How can a protein grip a surface of β-strands and short loops where acidic, basic and hydrophobic side chains lie close together? Burying a charge costs hydration, so a binder must cover the nonpolar groups while leaving the charged ones water or a partner. The target here is a DUF5666 domain-containing protein from a marine sediment metagenome.

Target sequence: MGAIRKSVTKSITAENVFTDLIQVDKGDTGSISVSGTFVATVTLQRRLDGANWRDIESYTAQTEKDFEVGEGSEIRLGVKTGDYTSGTVEARLGI

Starting nanobody: DVQLVESGGGLVQPGGSLRLSCAASGDVEDFAFSGWYRQAPGKQRELVATITHGGTIDYADSVKGRFTISRDNAKNTVYLQMNSLRPEDTAVYYCNAFYLKKDDRLKEYWGQGTLVTVSS

In silico complex, binder last:
């Protein structure tokens, strides 16, 4: 039995690139970290239906923030098509 | 804390209309965004519509042109106007909202749900 993954990360240098999804249970506190030197809009997305990603919040600078979902959710963090200009975004989601 | 209460559900004939309300009370400062979701028996909860603090609106393809989301900021209430209702719109409708709390945490709240039944 391997360790259960508690975080996902991605170094982002192009548009339409996201972390792997992470499952967040109701009432859990998730954390995000956006770091690095970049010009880009980084977006936290949520999916409830296994199909449709929805934007929750976007960040244009280095950010450390917690979030709490009210229902079990799939979450990812990344740069949407059209939202990357330059640099490297270091994106991390953890629980 | 924040409490969300849905109302406006009921039984309606196909082609009819209903207006759902999601009233927020409590620490309702710093609203970030809200949405309507629905869940039919045996199915996953699915998105219907969302609205942000800035007024950006998005709809699921299945309801575009029939449903309208809106928000009354003074009443801290989000509405879903549902027109041209179909039997496949039958579900429990839930609202959610995210608020930015004083410790800079983005927290989601859900209402209890309101049942919409579309049947002749």
């Amino acid at each position: 039995m391997g360790a259960i993954r508690k975080s996902v990360t991605k170094s982002i240098t192009a548009e339409n690139v996201f972390t792997d999804l992470i499952q967040v249970d109701k009432g859990d506190t998730g954390s995000i970290s956006v770091s690095g030197t970049f010009v880009a809009t980084v977006t936290l997305q949520r999916r409830l239906d296994g199909a449709n990603w929805r934007d929750i919040e976007s960040y244009t600078a280095q950010t450390e923030k917690d979030f709490e979902v009210g229902e079990g959710s799939e979450i990812r963090l990344g740069v949407k098509t059209g939202d990357y200009t330059s640099g490297t975004v270091e994106a991390r989601l953890g629980i | 804390d924040v409490q969300l209460v849905e109302s406006g559900g009921g039984l309606v004939q196909p082609g009819g209309s209903l207006r759902l309300s999601c009233a927020a009370s409590g620490d309702v400062e710093d609203f970030a965004f809200s949405g309507w979701y629905r869940q039919a028996p045996g199915k996953q909860r699915e998105l219907v519509a969302t609205i942000t603090h800035g007024g950006t609106i998005d709809y699921a393809d299945s309801v575009k042109g029939r449903f309208t989301i809106s928000r009354d900021n003074a009443k801290n209430t989000v509405y879903l106007q549902m027109n041209s209702l179909r039997p496949e719109d039958t579900a429990v409708y839930y609202c959610n909202a995210f608020y930015l709390k004083k410790d800079d945490r983005l927290k989601e709240y859900w209402g209890q749900g309101t049942l919409v039944t579309v049947s002749s």

All structures and outcomes here are model predictions, untested by experiment. Numbering is sequential along each chain rather than by an antibody scheme. Each trial makes replacements in the reference, the best binder so far. Initially that is the starting nanobody, which has no reliable modelled pose.

Do p.Asp30Ser, p.His53Leu and p.Glu108Asp together hurt binding?

Prediction: No, binding is essentially unchanged. These replacements, in CDR1, CDR2 and CDR3 respectively, leave the pose uncertain, so no contacts can be assigned. The reference stays.

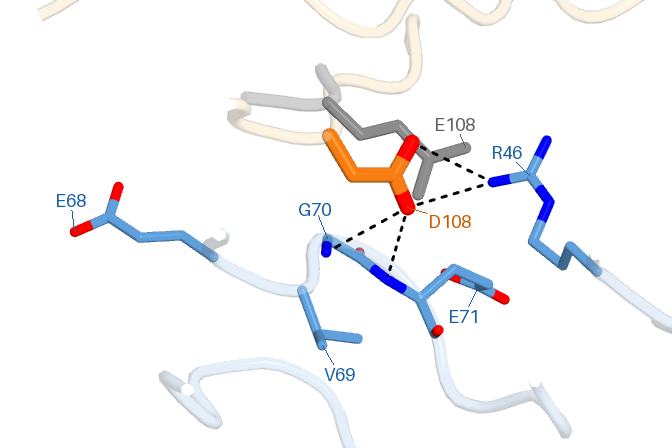
Replacement p.Glu108Asp near target Arg46 and Glu68, with the old side chain gray, the new one orange and target residues blue. The close-ups each come from a single predicted structure, whose polar contacts are dashed; the description keeps to bonds found in a majority of the models.

Is a colleague right that p.Phe98Ile, in CDR3, weakens binding?

Prediction: Yes, it does. Neither version docks convincingly, so contacts cannot explain the cost of exchanging an aromatic ring for a smaller, branched group. Phe98 stays.

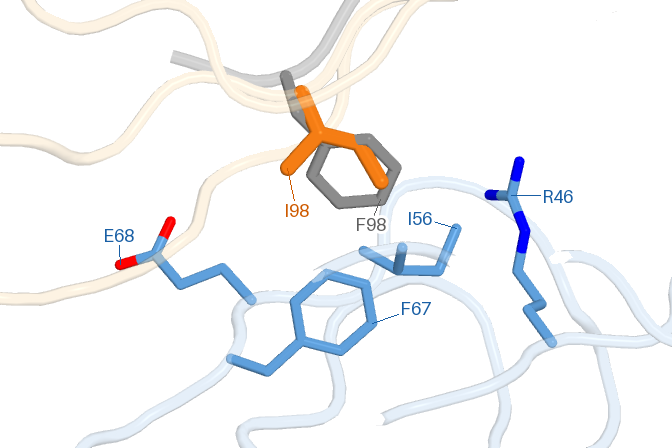
Replacement p.Phe98Ile with target Arg46, Ile56 and Phe67.

Does p.Glu108Lys leave binding unchanged?

Prediction: No, binding goes down. The charge reversal in CDR3 may be responsible, but there is no dependable pose to show why. It is discarded.

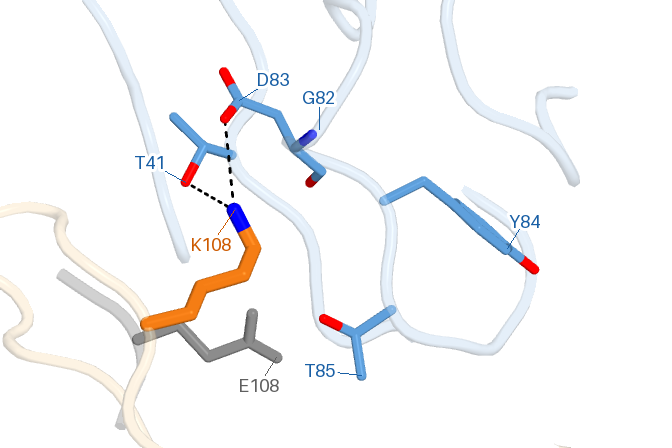
Replacement p.Glu108Lys near target Thr41, Asp83 and Tyr84, with the old binder laid onto the new pose.

Are p.Leu100Ile and p.Glu108Asp, both in CDR3, bad news for binding?

Prediction: No, binding rises, and this variant becomes the reference. A defined pose emerges. Binder Asp108 forms a salt bridge with target Arg46, rests against Val69 and Gly70, and hydrogen-bonds to the backbones of Glu68 and Gly70. Binder Ile100 only grazes target Glu57 and Lys65. The acid suits its arginine partner, but it also appeared in the first trial without a gain, so neither replacement earns sole credit.

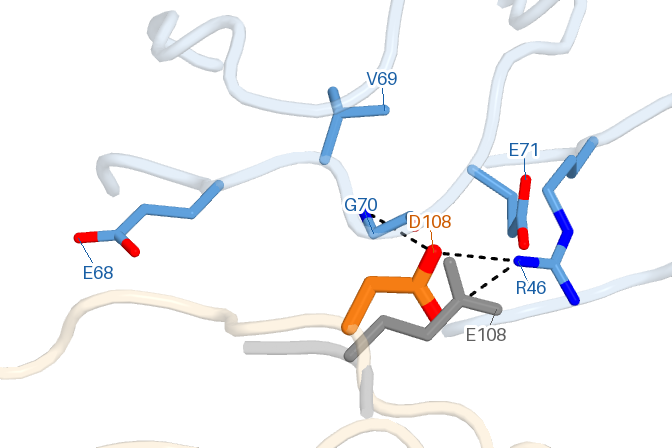
Replacement p.Glu108Asp with target Arg46 and Glu68 through Glu71.

Do p.Tyr59His and p.Asp104Ile hurt binding?

Prediction: Yes, they do. In the reference, binder Tyr59 in CDR2 has no lasting contact, while Asp104 in CDR3 brushes target Glu64, Lys65 and Asp66. The variant's pose is uncertain, and it is dropped. Isoleucine may suit that charged patch poorly, though the two effects cannot be separated.

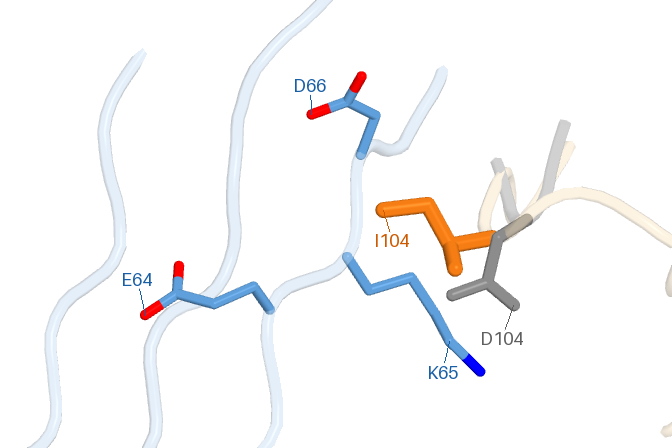
Replacement p.Asp104Ile with target Glu64, Lys65 and Asp66.

Does the variant with p.Asp58Tyr and p.Leu106Thr bind more poorly, as a colleague suspects?

Prediction: Yes, far more poorly. Binder Asp58 in CDR2 pairs with target Arg54. Binder Leu106 in CDR3 lies against target Lys65 and Phe67, its backbone hydrogen-bonded to those of Asp66 and Glu68. Tyrosine removes the charge, threonine shrinks the hydrophobic surface, and the defined pose is lost. Either could be responsible, and neither is kept.

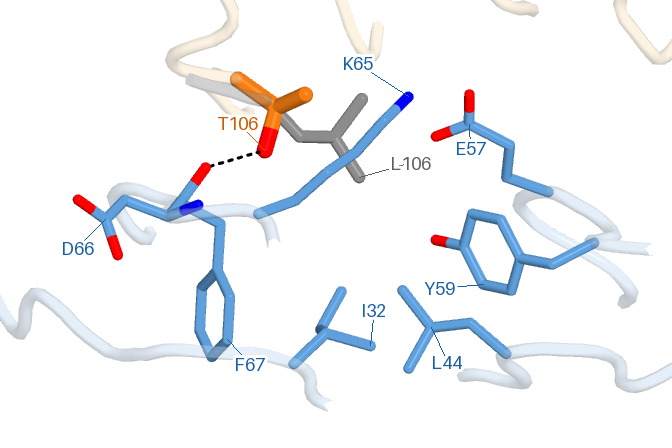
Replacement p.Leu106Thr with target Ile32, Leu44, Lys65 and Phe67.

Does p.Leu106Ala alone leave binding unchanged?

Prediction: No, it falls sharply, with no reliable pose remaining. Alanine can make the same backbone hydrogen bonds, so the loss suggests that leucine's side chain, set against target Phe67, holds this stretch of CDR3 on the target's strand. Leu106 stays.

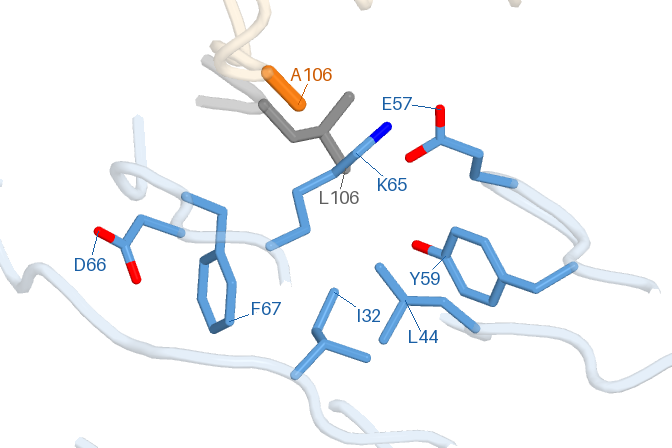
Replacement p.Leu106Ala with target Ile32, Leu44, Lys65 and Phe67.

Is p.Asp104Trp bad news for binding?

Prediction: Yes, binding suffers greatly. Aspartate's light contact with target Glu64, Lys65 and Asp66 gives way to an unsettled pose. As with isoleucine, a larger, uncharged group seems unsuited to this polar spot, or may disturb the loop. Asp104 stays.

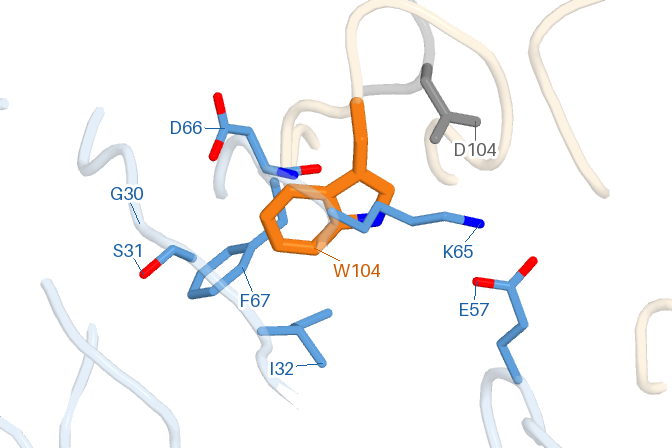
Replacement p.Asp104Trp near target Lys65, Asp66 and Phe67, with the variant laid onto the earlier design's pose.

Do p.Phe33Trp and p.Asp108Glu hurt binding?

Prediction: No, binding is about the same. In CDR1, tryptophan covers target Ile56 as phenylalanine does, and binder Glu108 keeps the contacts of Asp108, including the bridge to target Arg46. Binder Asn96 loses a hydrogen bond to Arg46, and Leu106 leaves target Lys65. These chemically similar residues appear tolerated together, but the reference stands.

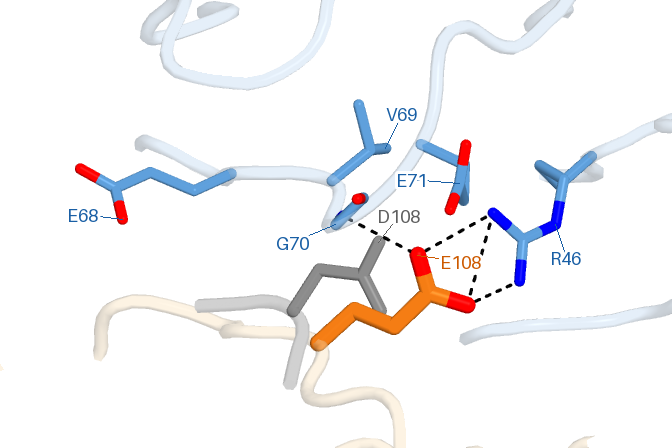
Replacement p.Asp108Glu with target Arg46 and Glu68 through Glu71.

A colleague expects p.Ala32Gly, in CDR1, to weaken binding. Is that so?

Prediction: Yes, binding weakens. Binder Ala32 only skims target Ile56 and Glu57, yet with glycine the pose becomes doubtful. Losing the methyl group may remove a small contact or make the loop too flexible. Ala32 stays.

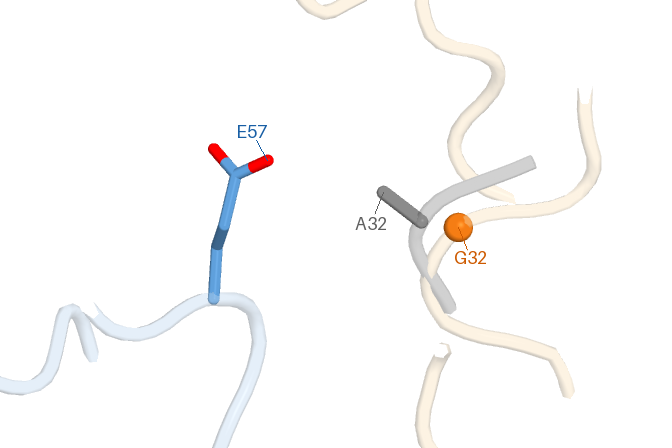
Replacement p.Ala32Gly with target Glu57.

Does p.Thr52Leu, in CDR2, leave binding unchanged?

Prediction: No, it rises greatly, giving a new reference. Threonine hardly reaches target Asp55, whereas leucine settles against it, although binder Leu106 loses contact with target Lys65. The longer nonpolar side chain probably fills space along the strand; even an acidic residue offers carbon atoms to lean on.

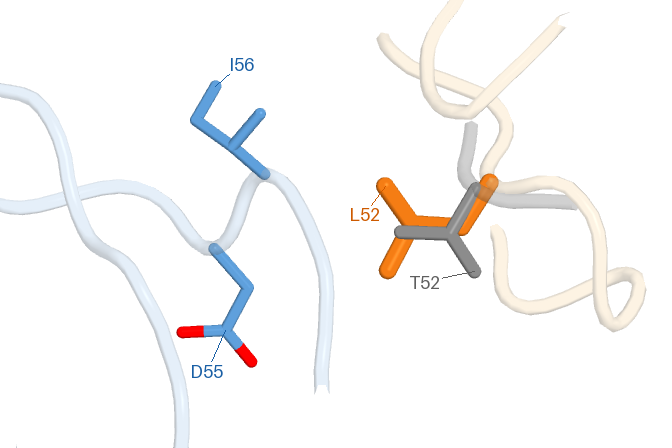
Replacement p.Thr52Leu with target Asp55 and Ile56.

Are p.Leu52Val, p.Leu106Met and p.Asp108Asn bad news together?

Prediction: Yes, binding suffers. Binder Val52 still meets target Asp55, and Met106 keeps the backbone bonds and Phe67 contact while reaching Lys65. Binder Asn108 trades the Arg46 salt bridge for a hydrogen bond and loses its hold on target Glu68 through Gly70. Framework Trp110 leaves target Leu48 and Gly70 but hydrogen-bonds to Glu71. The missing charge is a plausible cause, though not isolated. All three are discarded.

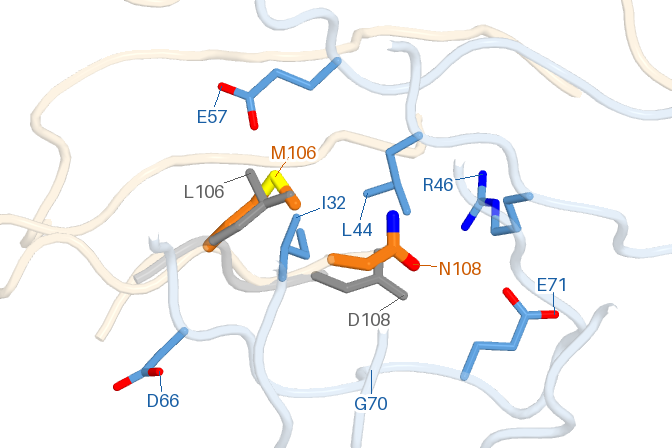
Replacements p.Leu106Met and p.Asp108Asn with target Ile32, Leu44, Arg46 and Gly70.

Do p.Glu29Ser and p.Asp30Ser in CDR1, with p.Tyr99Ile in CDR3, hurt binding?

Prediction: No, they help, and all enter the reference. None of these positions holds a steady contact before or after. Elsewhere, binder Trp110 gains a hydrogen bond to target Glu71 but leaves Gly70, Asp108 leaves target Val69, and Arg105 loses its salt bridge to target Glu68. These shifts do not explain the gain. Shedding negative charge near an acid-rich surface might contribute.

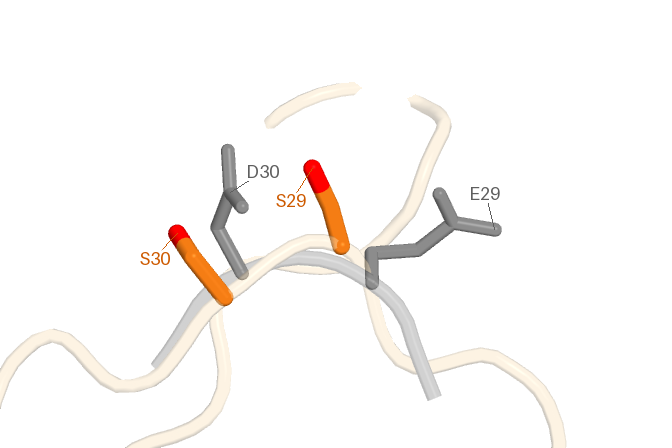
Replacements p.Glu29Ser and p.Asp30Ser, with no target residue close enough to draw.

Is a colleague right that p.Phe31Ile, in CDR1, lowers binding?

Prediction: No, the variant binds more strongly and becomes the reference. Neither side chain stays in touch with the target, but binder Asp108 gains a hydrogen bond to the backbone of target Glu71. The effect is presumably indirect, perhaps through loop shape.

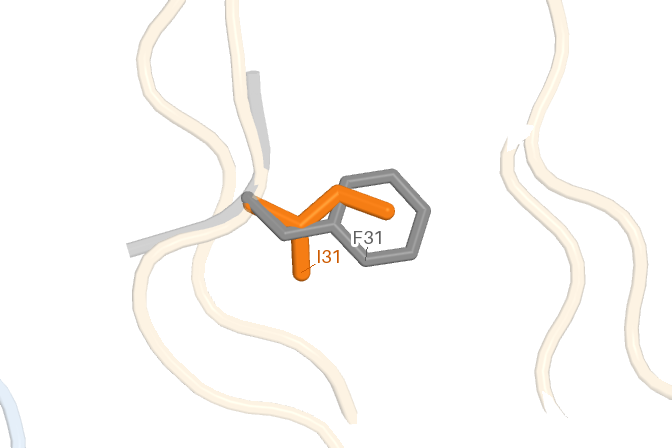
Replacement p.Phe31Ile, with no target residue near enough to show.

Does p.Lys101Thr, in CDR3, leave binding unchanged?

Prediction: No, binding goes up, and threonine is carried forward. Neither residue makes a lasting contact, so the interface offers no explanation.

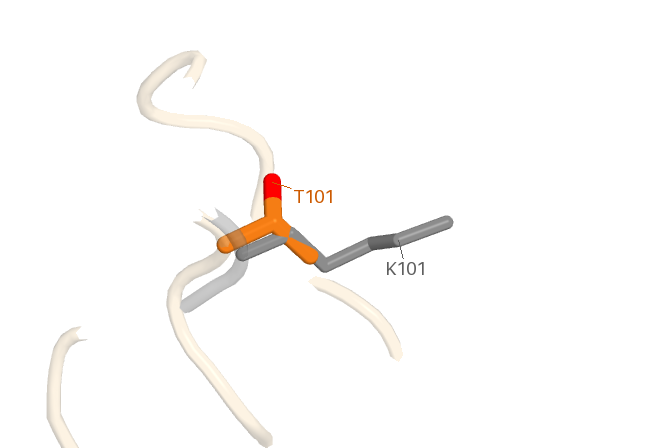
Replacement p.Lys101Thr, with no target residue within drawing range.

Are p.Ile100Val and p.Leu106Gly bad news for binding?

Prediction: Yes, it drops steeply, and the pose is no longer credible. Binder Ile100 only brushes target Glu57 and Lys65, whereas Leu106 lies on Phe67 and pairs with the strand's backbone. Given the alanine result, removing that side chain is the likelier cause, though valine may contribute. The reference stays.

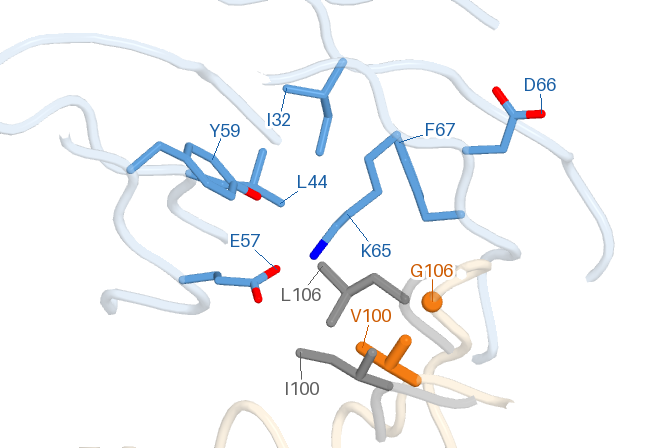
Replacements p.Leu106Gly and p.Ile100Val with target Ile32, Glu57, Lys65 and Phe67.

The best design overall carries p.Glu29Ser, p.Asp30Ser, p.Phe31Ile, p.Thr52Leu, p.Tyr99Ile, p.Leu100Ile, p.Lys101Thr and p.Glu108Asp. It is predicted to bind far better than the start, with a well-defined interface.

Final sequence: DVQLVESGGGLVQPGGSLRLSCAASGDVSSIAFSGWYRQAPGKQRELVATILHGGTIDYADSVKGRFTISRDNAKNTVYLQMNSLRPEDTAVYYCNAFIITKDDRLKDYWGQGTLVTVSS

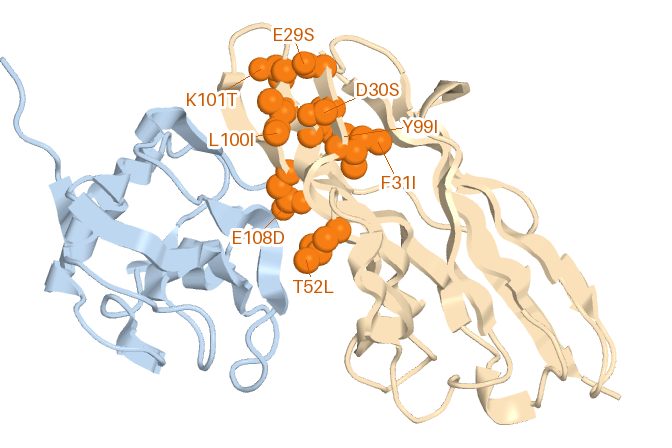
The whole final complex, with the target pale blue, the binder pale orange and side chains that differ from the start as orange spheres.

What does this target want? The predictions favor a CDR3 whose backbone pairs with target Asp66 and Glu68, anchored by a sizeable hydrophobic side chain at binder position 106, preferably leucine, against target Phe67. They favor an acid at binder 108 for target Arg46, leucine at 52 over target Asp55 and Ile56, aromatic rings at 33 and 98 against Ile56, and alanine at 32 beside target Glu57.

In the final model, binder Asp58, Asp104, Arg105 and framework Arg45 form salt bridges with target Arg54, Lys65, Glu68 and Glu71, respectively. Binder Tyr37 and Asn96 hydrogen-bond to target Arg46, while Tyr37 and Trp110 cover target Leu48.

The predictions disfavor small residues at binder 106, glycine at 32, isoleucine at 98, large nonpolar groups at 104 and lysine at 108. Removing the charge at 58 or 108 also looks risky, although neutral residues there appear only alongside other replacements.